# Nanobody variants against Actinomycetes Immunity protein 10

The target is Immunity protein 10 from Actinomycetes.

Target sequence: MTIKFTAQVVGVEELPDEETLLAGVAEHEDGSGLSLTFMCGLYEPDEQDTALGMDSYCLVTPDQGTAYGGVSEATLQDGVLRVVVAEHDLEALKLDETDIEAGLAVDNESVEQLRRGLRRILAYGRLDARPAIIRL

Starting nanobody (VHH), numbered sequentially: EVQLVESGGGLVQAGGSLRLSCAASGFLFALFTMGWYRQAPGKQRVVVASIEFRGGADYANSVKGRFTISRDNAKNTVYLQMNSLKPEDTAVYYCARIVTLGGKERISWGQGTQVTVSS

All structures and binding effects are model predictions and may differ from what experiments would show.

## 1. G102M

Against the target, the G102M variant is predicted to perform worse than the starting design. Gly102 in the binder's CDR3 makes a backbone hydrogen bond to target Tyr68. With methionine, no reliable binding pose emerges, suggesting that this loop position favors glycine's small size or flexibility.

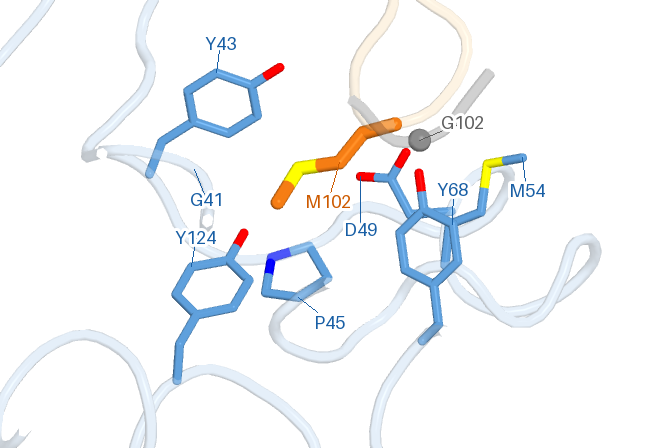
G102M near target Asp49, Met54 and Tyr68, with the old residue gray, the new one orange and target residues blue. Throughout, dashed lines are the polar contacts of just the one model drawn; only those that persist from model to model count as bonds in the text.

## 2. T33V and F53L

Our model estimates that T33V with F53L greatly boosts binding. In CDR1, Thr33 has no steady partner, whereas valine grazes target Gln64. In CDR2, Phe53 rests against target Ser35, whereas leucine brushes Asp30, Gly31 and Ser35. Binder Arg54 also gains contact with target Ser32, and binder Arg106 a hydrogen bond to target Tyr43. The benefit may be indirect, through better-seated loops, and cannot be assigned to either edit. Both are carried forward.

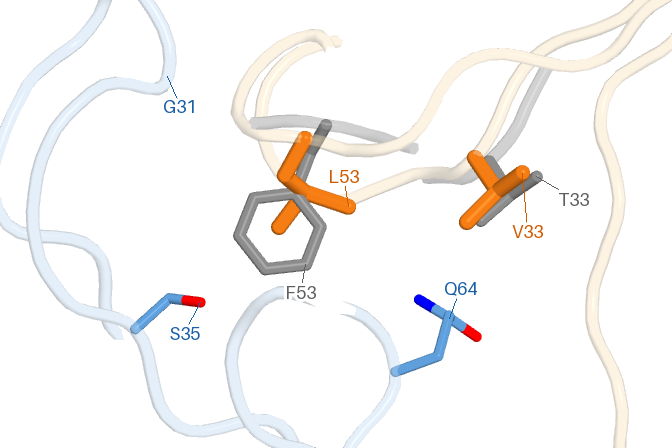
T33V and F53L with target Gly31, Ser35 and Gln64.

## 3. F27T and L28N

The F27T/L28N variant, set against the best design so far, is a much weaker predicted binder. In CDR1, Phe27 skims target Glu13, while Leu28 lies against target Gly11 and forms a backbone hydrogen bond to Glu13. The variant cannot be placed confidently, perhaps because smaller polar residues fail to hold the loop against this target strand.

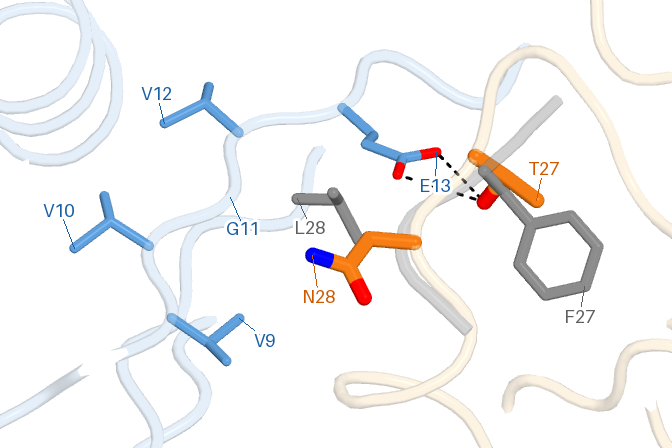
F27T and L28N beside target Val9 through Glu13.

## 4. L53Q and R106I

Applied together, L53Q and R106I are predicted to be highly detrimental to binding. Binder Leu53 makes only light contacts, but Arg106 in CDR3 forms a salt bridge with target Glu19 and hydrogen bonds to target Tyr43 and the Glu18 backbone. No dependable pose remains. Losing a positive charge beside this acidic patch is a plausible cause, although L53Q may contribute.

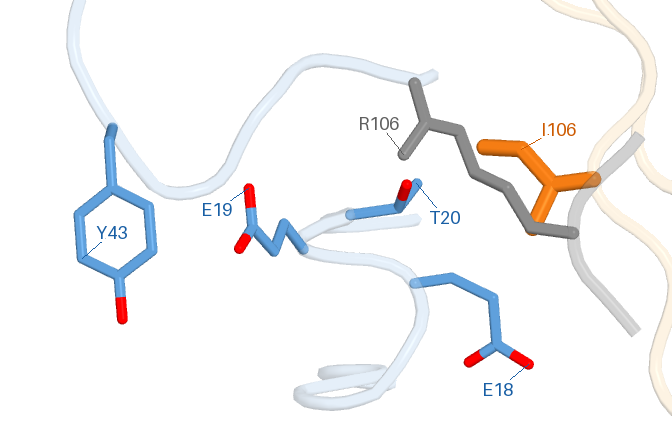
R106I with target Glu18, Glu19 and Tyr43.

## 5. L31F and V99E

The L31F/V99E form is expected to grip the target far less tightly. Leu31 in CDR1 sits against target Val9 and Gly24, and Val99 in CDR3 against target Thr20. The new pose is uncertain. Phenylalanine may fit the strand surface poorly, or glutamate may be repelled by target Glu18 and Glu19.

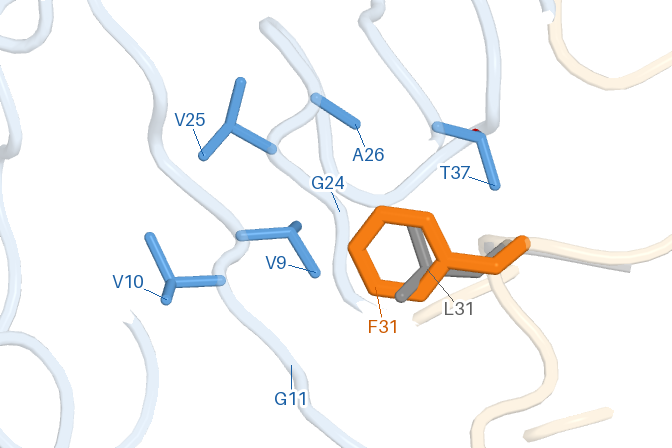
L31F among target Val9, Gly11, Gly24 and Ala26.

## 6. A30D

Against the target, the A30D variant is computed to perform far worse than the best design so far. Ala30 in CDR1 lightly contacts target Glu29. Aspartate yields no convincing complex, plausibly because it brings negative charge to the target loop bearing Glu29 and Asp30.

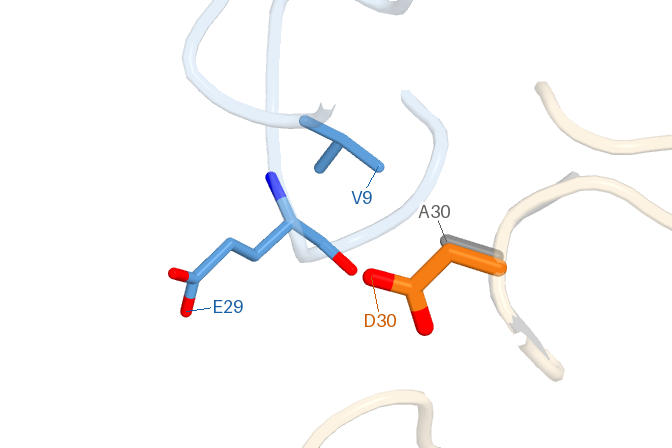
A30D with target Val9 and Glu29.

## 7. E52R and L53S

Our model estimates that E52R with L53S diminishes binding. Glu52 in CDR2 lies against target Asp63 and Gln64, and arginine keeps those contacts while removing the like-charge pairing with Asp63. Ser53, however, trades leucine's light contacts for a graze of target Asp63, and binder Leu31, Phe32 and Arg54 lose packing against target Val9, Glu13 and Ser32, respectively. These losses may outweigh any electrostatic gain.

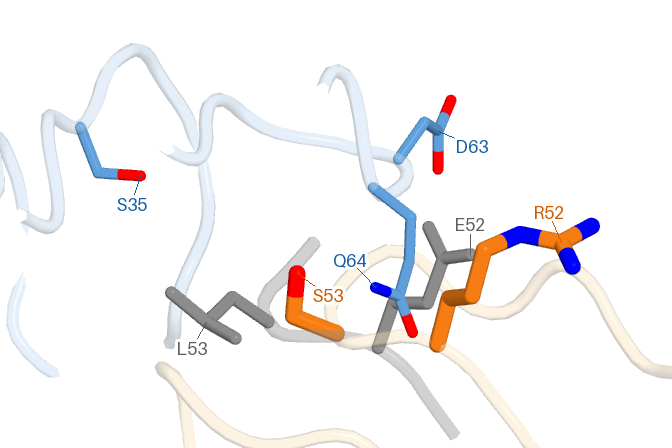
E52R and L53S with target Ser35, Asp63 and Gln64.

## 8. V33A

The V33A variant, set against the best design so far, is a much weaker predicted binder. Alanine loses valine's slight contact with target Gln64. Binder Glu52 also loses packing against target Asp63, and binder Arg106 its hydrogen bond to target Tyr43. So large an effect from a marginal contact suggests that valine supports the neighboring binder loops.

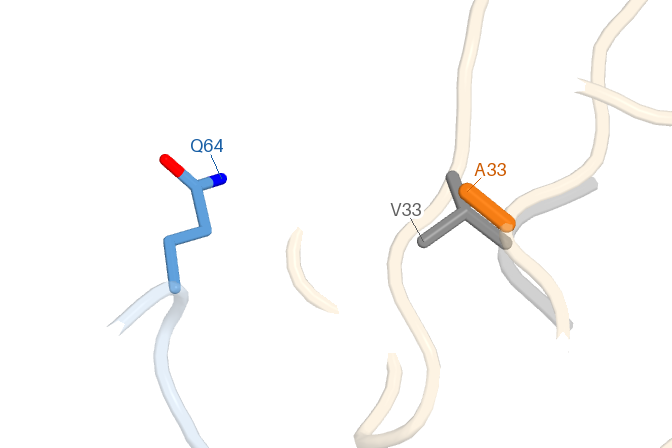
V33A beside target Gln64.

## 9. E52L and L101F

Applied together, E52L and L101F are predicted to be roughly neutral for binding. Binder Leu52 keeps the contacts with target Asp63 and Gln64 without glutamate's charge. In CDR3, Leu101 nestles against target Thr20, Met39 and Cys40; phenylalanine leaves Thr20 but extends to target Gly41, Tyr43, Tyr57, Cys58, Tyr68 and Tyr124. The contacts do not explain why this broader footprint brings no gain, and neither edit is kept.

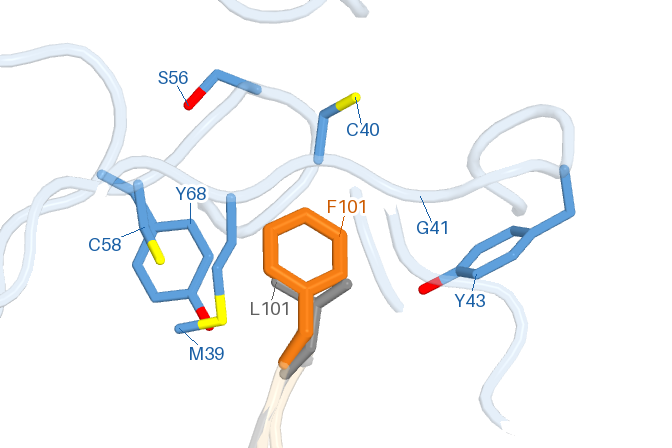
L101F among target Met39, Cys40, Tyr43, Cys58 and Tyr68.

## 10. T100Y and L101W

The T100Y/L101W form is expected to grip the target far less tightly. Binder Tyr100 retains threonine's faint contact with target Met39 and brushes Gln64. Binder Trp101 keeps leucine's partners and adds target Gly41, Tyr57, Cys58, Tyr68 and Tyr124. However, the arginine contacts gained in design 2 disappear, so the added bulk may shift the binder unfavorably.

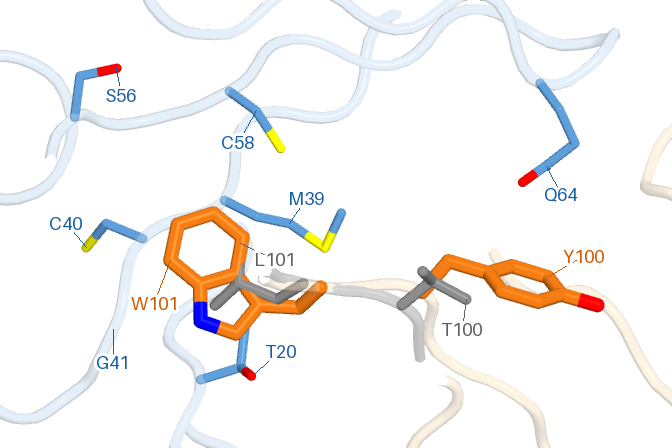
T100Y and L101W with target Thr20, Met39, Cys58 and Gln64.

## 11. G102V

Against the target, the G102V variant is predicted to perform far worse than the best design so far. As with methionine, no trustworthy pose is found. Branched valine may disfavor the backbone shape that lets binder Gly102 hydrogen-bond to target Tyr68.

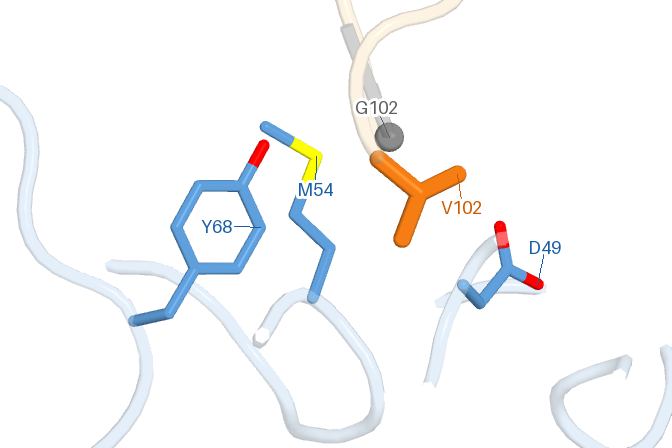
G102V with target Asp49, Met54 and Tyr68.

## 12. R97P and R106S

Our model estimates that R97P with R106S sharply diminishes binding. These CDR3 arginines form salt bridges with target Glu18 and Glu19, respectively, and the variant has no well-defined pose. Lost charge pairing is a likely cause, though proline could also distort the base of the loop.

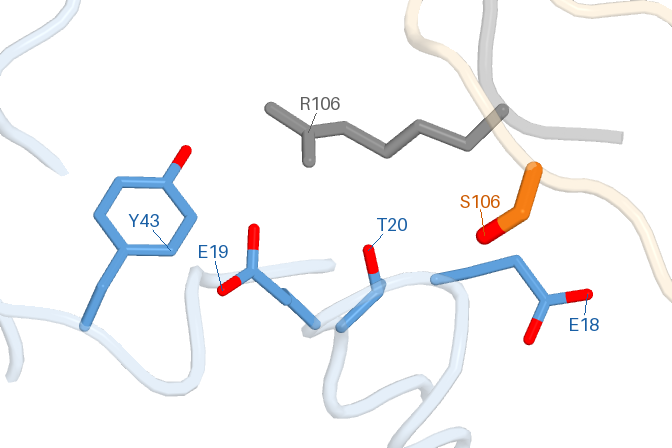
R106S, laid onto the earlier design's pose, near target Glu18, Glu19 and Tyr43.

## 13. L31Y and L53Y

The L31Y/L53Y variant, set against the best design so far, is modelled as a roughly equivalent binder. Binder Tyr31 exchanges target Val9 and Gly24 for Ala26, Gly31 and a hydrogen bond to the His28 backbone, while binder Tyr53 settles against target Gln64. Binder Lys104 gains a salt bridge with target Asp46, but CDR1 loses contacts with target Gly11 and Glu13. Gains and losses appear to cancel, and neither edit is kept.

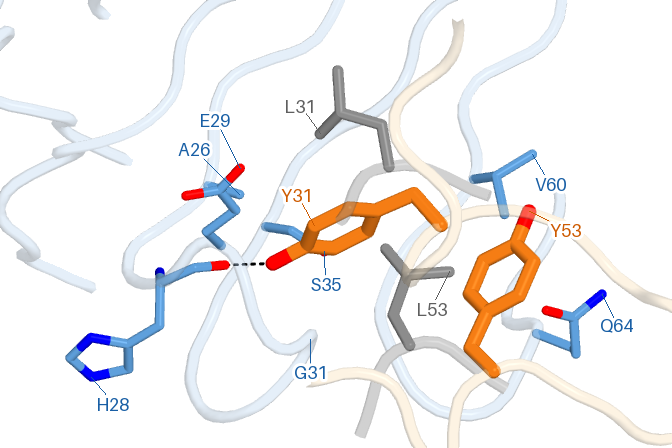
L31Y and L53Y with target Ala26, His28, Gly31 and Gln64.

## 14. F32V and G102K

Applied together, F32V and G102K are predicted to be detrimental to binding. Phe32 in CDR1 covers target Glu13, Leu15 and Leu22, whereas valine only just reaches Leu22. Binder Lys102 preserves the backbone hydrogen bond to target Tyr68 and adds a salt bridge with Asp49, contact with Met54 and a hydrogen bond to Tyr124. A side chain can therefore fit here; the penalty may reflect lost Phe32 packing, a conformational cost of replacing glycine, or both.

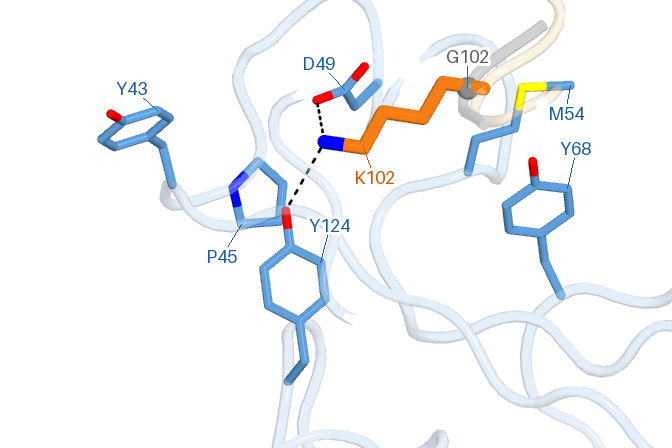
G102K with target Asp49, Met54, Tyr68 and Tyr124.

## 15. L101D

The L101D form is expected to grip the target far less tightly. Binder Leu101 occupies a largely nonpolar site at target Thr20, Met39 and Cys40, and aspartate gives no credible pose. Burying a negative charge there, near target Glu18 and Glu19, is probably costly.

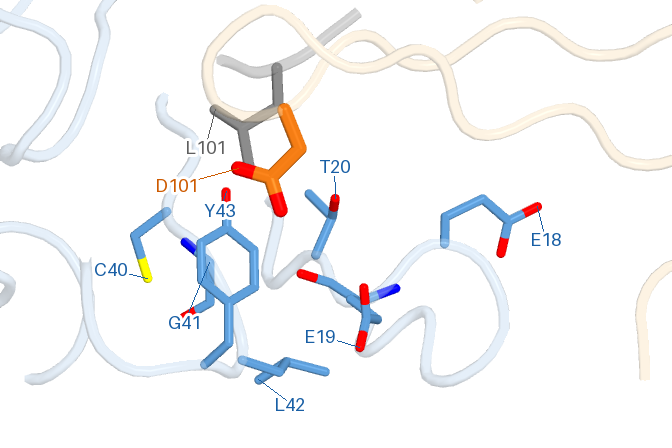
L101D, laid onto the earlier design's pose, near target Glu19, Thr20 and Cys40.

## 16. A30V

Against the target, the A30V variant is predicted to perform better than the best design so far. Where alanine grazes target Glu29, valine rests against target Val9. This hydrophobic contact, poorly suited to aspartate, apparently outweighs the loss of binder Leu31's packing against target Gly24 and of framework Asn73's hydrogen bond to the target Glu29 backbone. A30V is carried forward.

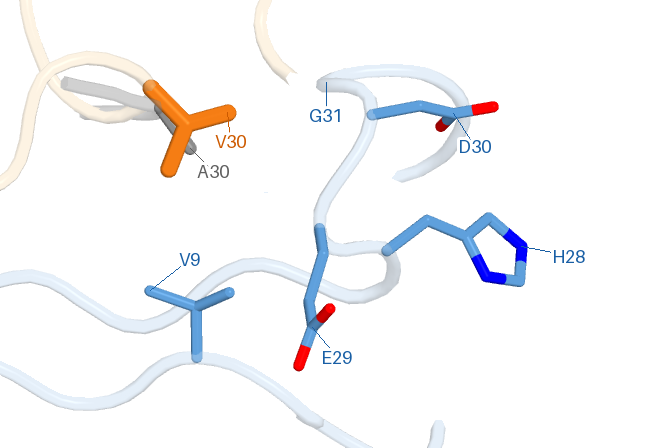
A30V with target Val9, His28 and Glu29.

## 17. F32H and I107A

Our model estimates that F32H with I107A boosts binding over design 16. Binder His32 keeps phenylalanine's contact with target Leu15, gives up Leu22 and hydrogen-bonds to Glu13, so a polar ring may suit this mixed surface. In CDR3, Ile107 skims target Glu18, and alanine skims both Asp17 and Glu18. Binder Leu31, Arg97 and Leu101 gain packing against target Gly24, Leu15 and Tyr68, respectively. The edits' contributions cannot be separated, and both are kept.

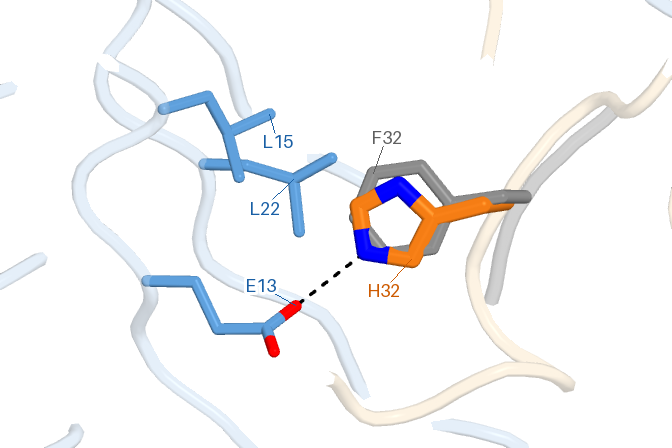
F32H with target Glu13, Leu15 and Leu22.

## Final design and target preferences

Design 17 is the best overall. It carries A30V, F32H, T33V, F53L and I107A, and is predicted to bind far better than the start, with a confidently modelled interface.

Final sequence: EVQLVESGGGLVQAGGSLRLSCAASGFLFVLHVMGWYRQAPGKQRVVVASIELRGGADYANSVKGRFTISRDNAKNTVYLQMNSLKPEDTAVYYCARIVTLGGKERASWGQGTQVTVSS

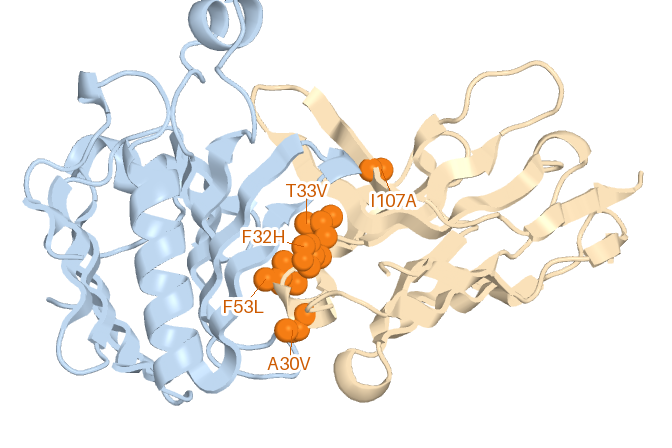
The final complex, with the target pale blue, the binder pale orange and side chains that differ from the start as orange spheres.

The predictions favor a binder that meets the target's acidic residues with positive charge: Arg54, Arg97, Lys104 and Arg106 pair with target Asp63, Glu18, Asp46 and Glu19, respectively. Along the target's strands, they favor moderately sized hydrophobic side chains at binder positions 28, 30, 31, 99 and 101, and a ring at 32, where histidine can hydrogen-bond to target Glu13. Valine at binder position 33 and glycine at 102 are preferred, probably for loop shape.

The clearest things to avoid in the binder are aspartate at 30 or 101, alanine at 33, and methionine or valine at 102. Paired edits that remove the CDR3 arginines or make positions 27 and 28 polar also fare poorly. Designs with larger aromatics at 31, 100 or 101 make new contacts without improving predicted binding.